The target is a sensory transduction regulator from Alphaproteobacteria: MTTLSTGHSEIISQNPVDLAEELAGANDWAVERHGEDELTMFISGQYTDLQFRVFWREDFKTLQFACLFDLKVPEGRRADIYRVLGMINERMWIGHFEYWSEEDALLFRHASLVGDPLIGAIGEEHMVTMVETALGECERFYPVFQFVMWGGQSPEEAIESAMLECAGTA

The starting design is an 81-residue minibinder: GLREELAEVEEQAEKLAERADKKLKQEVDDFDAEIKANPGDDADARIAAFNKKMIKKYGQYHLVYKAFKKKIAKLKEEIAQ

The two are predicted to dock like this:
Amino acid sequence: MTTLSTGHSEIISQNPVDLAEELAGANDWAVERHGEDELTMFISGQYTDLQFRVFWREDFKTLQFACLFDLKVPEGRRADIYRVLGMINERMWIGHFEYWSEEDALLFRHASLVGDPLIGAIGEEHMVTMVETALGECERFYPVFQFVMWGGQSPEEAIESAMLECAGTA
Amino acid sequence: GLREELAEVEEQAEKLAERADKKLKQEVDDFDAEIKANPGDDADARIAAFNKKMIKKYGQYHLVYKAFKKKIAKLKEEIAQ
């Protein structure tokens, strides 16, 4: 388990991407920043490398997270991936997994509608919580995707194979 | 075809095993260093807890790897007829 922290960020920043960059620095994650509104963090996950992308839409006051797996879906397995996504997503409270067909990318995505940053709608705890949640869900469901893509399992079998770890309450 | 699919699953199985071995080694090395730096009277308890944690954590790799091996065996059988 990893505890995330921004440490010394100015919480009143109108651009929460600065908070994400400070969080990445506190965790020694490599980053790529594209202007003021986009950051990619490169995180070594348990099963695979992850690209965690943060997008800030100032005009909509929307903070978006996308966490991409370092893997490609075999062409013959796409239909079953779409099916298992539906089964996984019905079990999720926050965020969702999707397959982005144009980029051949499997990812977790979530967006937060935040208020004016000057009144504290986004702070260190919000950023840490969202990043930890996204990483946790990616680690929890990665085996399911692998069972379907390379393990020769149907979506039903893959969910069953992972049930004890994914159920949380069982 | 089947031979291409077999090669892909074999590659994925190898990547998974290699990553698991590397991650486990790193965690063991880090833990050994921590025990050496702070041995304390509870070292045996900390070692036992660490071992239990590693078995649980890396058992997940085993489940995925086992599924890959089963698929590989099936593909090899289909290629042979």
């Amino acid at each position: 388990m990893t505890t995330l922290s921004t440490g010394h960020s100015e919480i009143i920043s109108q651009n929460p991407v600065d908070l994400a960059e400070e969080l990445a620095g506190a965790n020694d994650w490599a980053v790529e920043r594209h202007g003021e509104d986009e950051l990619t963090m490169f995180i070594s996950g348990q099963y695979t490398d992850l690209q965690f992308r943060v997008f800030w839409r100032e005009d909509f006051k929307t903070l978006q997270f996308a966490c991409l797996f370092d893997l490609k879906v075999p062409e013959g397995r796409r239909a079953d991936i779409y099916r298992v996504l539906g089964m996984i997503n019905e079990r999720m409270w926050i965020g969702h997994f999707e397959y982005w067909s144009e980029e051949d990318a499997l990812l977790f995505r979530h967006a937060s509608l935040v208020g004016d940053p000057l009144i504290g709608a986004i702070g260190e705890e919000h950023m840490v919580t969202m990043v930890e949640t996204a990483l946790g869900e990616c680690e929890r469901f990665y085996p399911v995707f692998q069972f379907v893509m390379w393990g020769g399992q149907s979506p039903e079998e893959a969910i069953e194979s992972a049930m004890l770890e994914c159920a949380g309450t069982a | 075809g089947l031979r291409e699919e077999l090669a892909e699953v074999e590659e994925q199985a190898e990547k998974l095993a290699e990553r698991a071995d590397k991650k486990l080694k790193q965690e063991v090395d880090d833990f050994d260093a921590e025990i050496k730096a702070n041995p304390g009277d509870d070292a045996d308890a900390r070692i036992a807890a660490f071992n239990k944690k590693m078995i649980k954590k890396y058992g997940q790799y085993h489940l995925v790897y086992k599924a890959f091996k089963k698929k590989i065996a099936k593909l090899k059988e289909e290629i042979a007829q």

The site on the target has two neighboring parts. One is a loop, G45 to T48, flanked by the strand residues S44 and D49. The other is a largely nonpolar helical face made of P143, Q146, F147 and W150, which ends in a loop at G151 and G152, with A162 and E165 nearby.

The binder meets this site with two helices. From helix 1, R19 and K23 hydrogen-bond to the target's S44 and the adjoining loop backbone, and R19 forms a salt bridge with D49. From helix 2, Y61 lies against the target's Y47, while L63, V64 and A67 cover its F147. Both helices reach the target's W150.

All structures and outcomes here come from computation, and no affinity has been measured. Each variant is built on the best design so far, called the current lead, and is compared with it.

The first variant carries F68M, in helix 2, and predicted binding to the target gets much better. The phenylalanine touches the target's Q146, W150 and G151, whereas the methionine concentrates on W150. A shorter list of contacts does not explain so large a gain, but a flexible side chain may settle against the tryptophan more comfortably than a rigid ring can. F68M is carried forward.

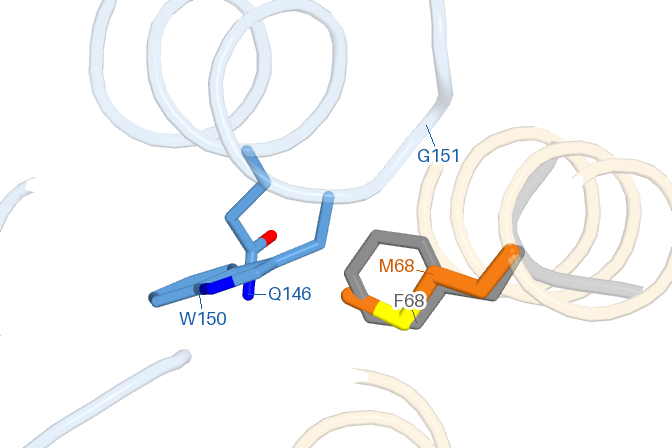
F68M beside the target's Q146, W150 and G151, with the old side chain in gray, the new one in orange and target residues in blue. Throughout, dashed lines are the polar contacts of just the one model drawn; the discussion ignores those that don't recur across predictions.

With E8D and Q12H in place on helix 1, the binder is predicted to outperform the current lead. In that lead, E8 rests against the target's P74, and the shorter aspartate instead hydrogen-bonds to W150. Histidine at 12 keeps the glutamine's contact with W150 and adds a hydrogen bond to it. Tryptophan offers both a broad ring and polar groups, which plausibly suits this pair, although the credit cannot be divided between them. Both mutations are kept.

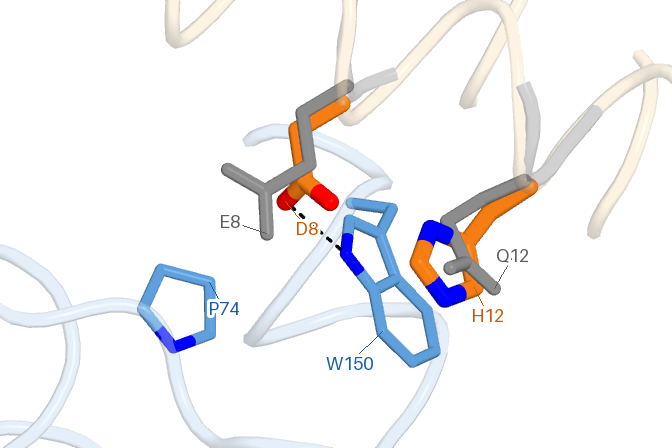
E8D and Q12H, shown with the target's P74 and W150.

A67G, in helix 2, is predicted to be strongly unfavorable for binding. The alanine's methyl group fits against the target's F147 and G151, while glycine only grazes G151. Several binder contacts with the target's Q46 also disappear. Losing the methyl probably leaves a gap in a close-fitting nonpolar patch, and glycine tends to destabilize helices as well. A67 stays.

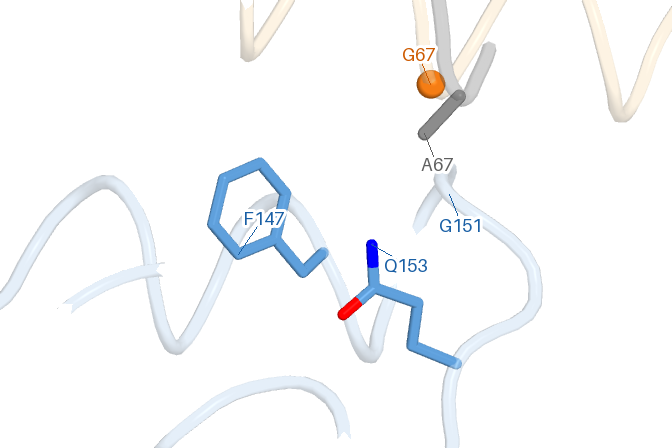
A67G, shown with the target's F147, G151 and Q153.

In comparison to the current lead, the binder carrying K56A shows essentially no change in predicted affinity. This helix 2 lysine only brushes the target's E165, and so does the alanine. Opposite charges near each other need not make a useful pair, and this position seems peripheral. The mutation is not adopted.

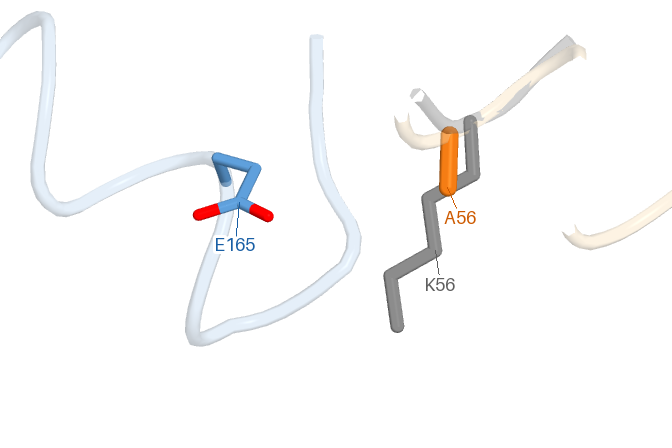
K56A, shown with the target's E165.

For this binder, H12M is expected to hinder binding. Methionine still lies against the target's W150 but gives up the histidine's hydrogen bond to it. Nonpolar contact alone seems insufficient here, and the compact, polar ring of histidine may be the better match. H12 is retained.

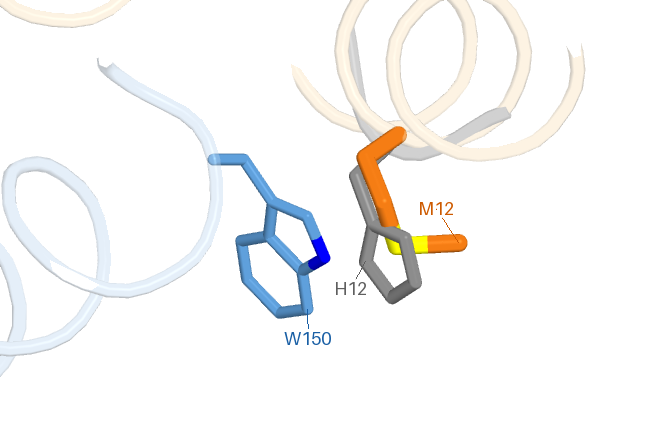
H12M, shown with the target's W150.

Setting Q60F against the current lead, the predicted advantage goes to the lead. The glutamine, in helix 2, touches the target's P143 and E165. Phenylalanine keeps both and also reaches Y47, F147 and A162, so the contacts alone do not account for the loss. The rigid ring may fit this space awkwardly, or it may shield the charged E165 from water. Q60 stays for this round.

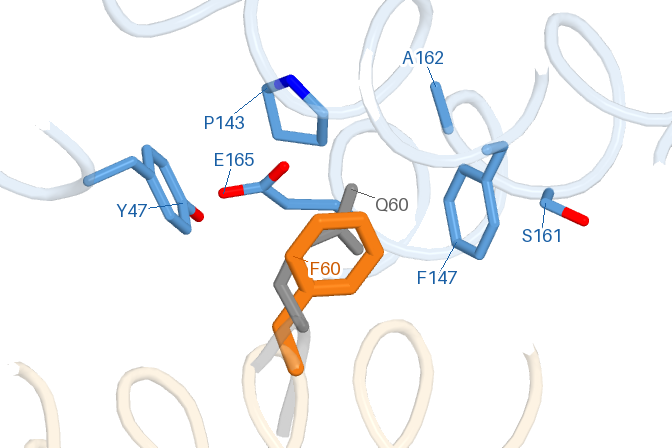
Q60F, shown with the target's Y47, P143, F147, S161, A162 and E165.

When it comes to K57R, in helix 2, predicted binding gets better. Lysine simply rests against the target's Q46, whereas arginine hydrogen-bonds to it. The guanidinium group keeps the positive charge and offers more ways to donate a hydrogen bond, which likely suits this loop glutamine. The gain comes even though the binder's R19, K23 and Y58 give up hydrogen bonds to the same loop. K57R joins the lead.

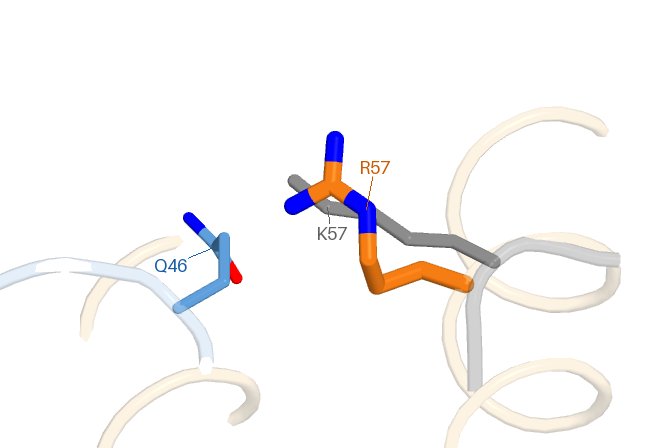
K57R, shown with the target's Q46.

With H12W and K71F in place, the binder is predicted to fall far short of the current lead. Histidine 12, which in this lead touches the target's W150 without a hydrogen bond, gives way to a tryptophan that also reaches the target's L71. At binder position 71, in helix 2, lysine touches only G152, while phenylalanine spreads over W150, G151 and G152. Meanwhile the binder's D8 loses its hydrogen bond to W150. Adding large rings on both helices may crowd that tryptophan, though neither mutation can be blamed alone. Both are dropped.

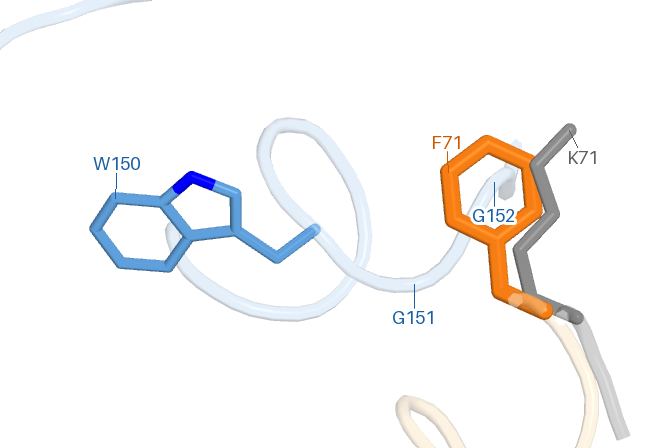
K71F, shown with the target's W150, G151 and G152.

The pair Q60M and K71N is predicted to be favorable for binding. Glutamine 60 makes only glancing contact with the target's Y47 in the current lead, and methionine settles among P143, F147 and A162. It reaches much the same nonpolar patch as phenylalanine did, but it can bend and it leaves E165 alone. Asparagine 71 keeps the contact with the target's G152, adds G151 and hydrogen-bonds to the backbone of W150. Backbone groups are often exposed where a helix ends, and a short amide suits them well. Either mutation or both could supply the gain, and both are carried forward.

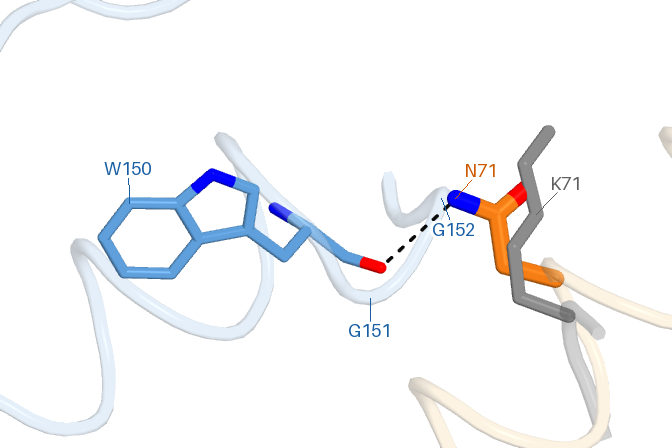
K71N, shown with the target's W150, G151 and G152.

Compared with the current lead, the binder carrying L16T and L63F shows a loss of predicted affinity. Leucine 16, in helix 1, skims the target's Y47 and Q146, and threonine skims only Q146. At 63, leucine lies against the target's F147, but phenylalanine contacts E165 instead. Trading a nonpolar partner for a charged one is a plausible cost, although the threonine may contribute. A salt bridge in the lead, between the binder's E5 and the target's R77, is also lost. Both leucines stay.

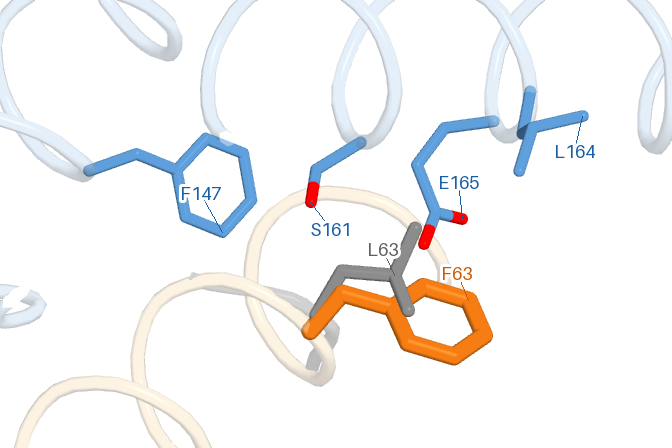
L63F, shown with the target's F147, S161, L164 and E165.

For this binder, A67P together with M68I is expected to hinder binding. Proline keeps the alanine's contact with the target's F147 but loses G151, and isoleucine touches W150 as methionine does. The binder's D8 loses its hydrogen bond to W150, though H12 gains bonds to W150 and Q146. Proline lacks the backbone NH that a helix relies on, and isoleucine branches close to the backbone, so either could disturb the fit of helix 2. Neither is kept.

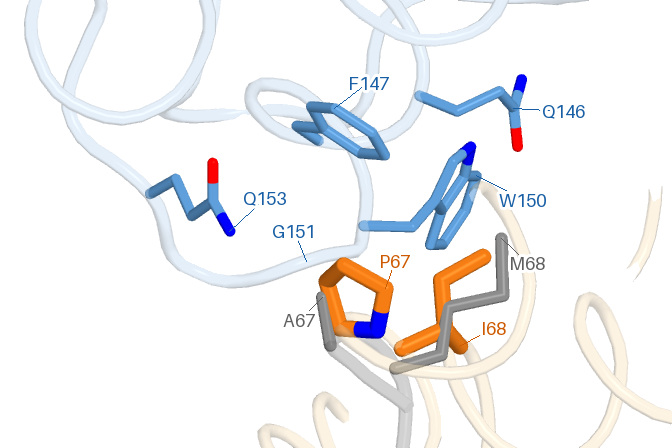
A67P and M68I, shown with the target's Q146, F147, W150, G151 and Q153.

Between H12E and the current lead, the predicted advantage lies with the lead. Both side chains touch the target's W150, but the variant loses the D8 hydrogen bond to that residue and the E5 salt bridge with the target's R77. Glutamate adds a negative charge about one helical turn from the binder's D8, which may unsettle it. Like methionine, it also lacks the histidine's ring. H12 stays.

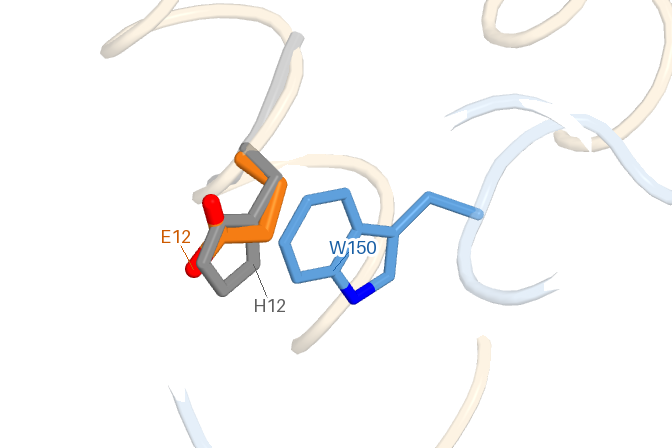
H12E, shown with the target's W150.

When it comes to L16F, predicted binding gets worse. Phenylalanine turns the leucine's light touch on the target's Y47 into a fuller contact, and the binder's H12 and M68 now reach Q146. However, D8 and E5 again lose their links to the target's W150 and R77. The extra bulk may shift helix 1, so that a local gain is paid for elsewhere. The lead keeps L16.

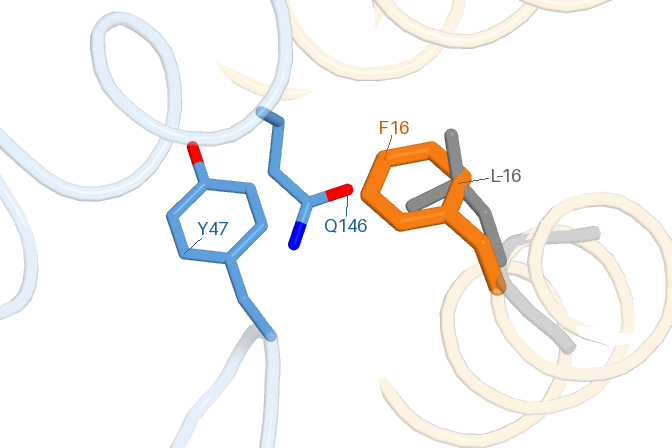
L16F, shown with the target's Y47 and Q146.

With L63G and M68A in place, the binder is predicted to underperform the current lead by a wide margin. Leucine 63 and methionine 68 rest against the target's F147 and W150, respectively, and their small replacements hardly reach those rings. The pair presumably strips nonpolar cover from both aromatic residues at once, and the glycine may loosen helix 2. The share of each is unknown, and both are discarded.

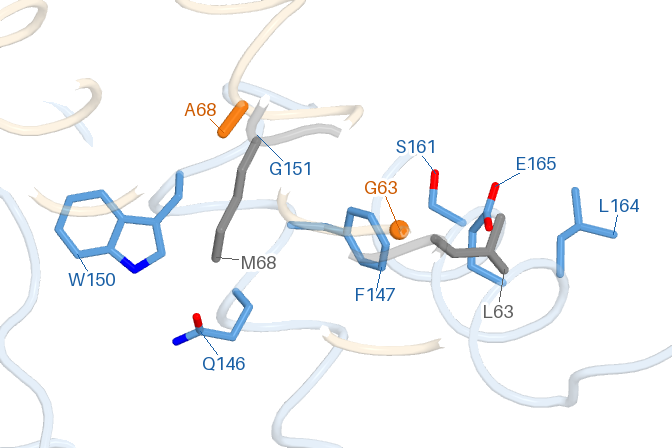
L63G and M68A, shown with the target's Q146, F147, W150, G151, S161, L164 and E165.

H12E combined with N71R is predicted to be unfavorable for binding. Glutamate again touches the target's W150, and D8 again loses its hydrogen bond there. Arginine at 71 reaches only G152, giving up the asparagine's contact with G151 and its bond to the W150 backbone. A long side chain may overshoot the end of the target's helix, but H12E is already unfavorable alone, so the arginine's own effect is uncertain. The lead is unchanged.

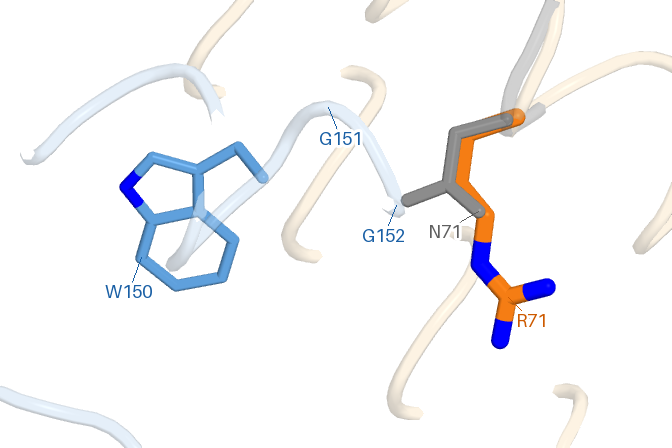
N71R, shown with the target's W150, G151 and G152.

Relative to the current lead, the binder carrying H12N and L16K shows a large loss of predicted affinity. Asparagine, like histidine, touches the target's W150. Lysine goes beyond the leucine's faint contacts and hydrogen-bonds to the target's Y142 and Q146, while the binder's Y61 loses its bond to the Q46 backbone and E5 loses R77. The new bonds may not repay the cost of partly burying a charge, and removing the histidine ring may add to the loss. Neither mutation is kept.

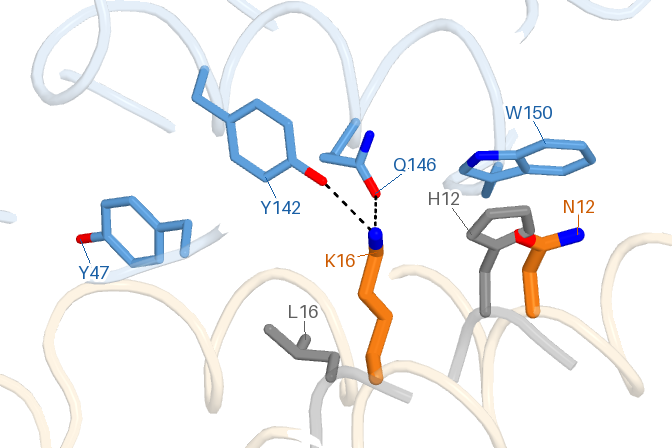
H12N and L16K, shown with the target's Y47, Y142, Q146 and W150.

The best design overall carries E8D, Q12H, K57R, Q60M, F68M and K71N. It is predicted to bind far better than the starting design, and its interface is modelled with confidence.

Its sequence is: GLREELADVEEHAEKLAERADKKLKQEVDDFDAEIKANPGDDADARIAAFNKKMIKRYGMYHLVYKAMKKNIAKLKEEIAQ

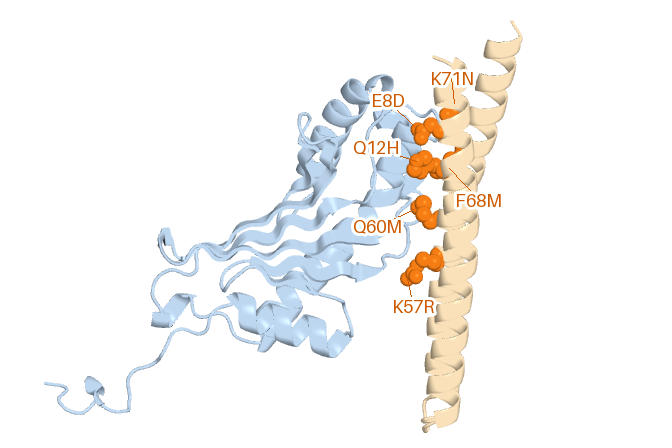
The whole final complex, with the target in pale blue, the binder in pale orange and the side chains that differ from the start as orange spheres.

The predictions favor a binder that surrounds the target's W150 with side chains of moderate size. Methionine at 68 and histidine at 12 have the most direct support, joined by valine at 9, a hydrogen-bonding aspartate at 8 and an asparagine at 71 that reaches the backbone. Over the target's P143, F147 and A162, they favor a close nonpolar layer of M60, L63, V64 and A67. Because D8, M60 and N71 each arrived with a partner mutation, their individual value is less certain.

Along the target's S44 to D49 stretch, the favored side chains are hydrogen-bond donors: arginine at 57 for Q46, along with R19, K23 and Y61, which hold this region in the models but were never varied. The binder's E5 adds a salt bridge with the target's R77, while position 56 appears to matter little.

The predictions argue against glycine at 67, phenylalanine at 16, 60 or 68, and methionine or glutamate at 12. From paired mutations, they also caution against shrinking 63 and 68, proline at 67, large rings at 12, 63 or 71, and lysine at 16. On this target, the computed gains seem to follow how well a side chain fits more than how many neighbors it touches.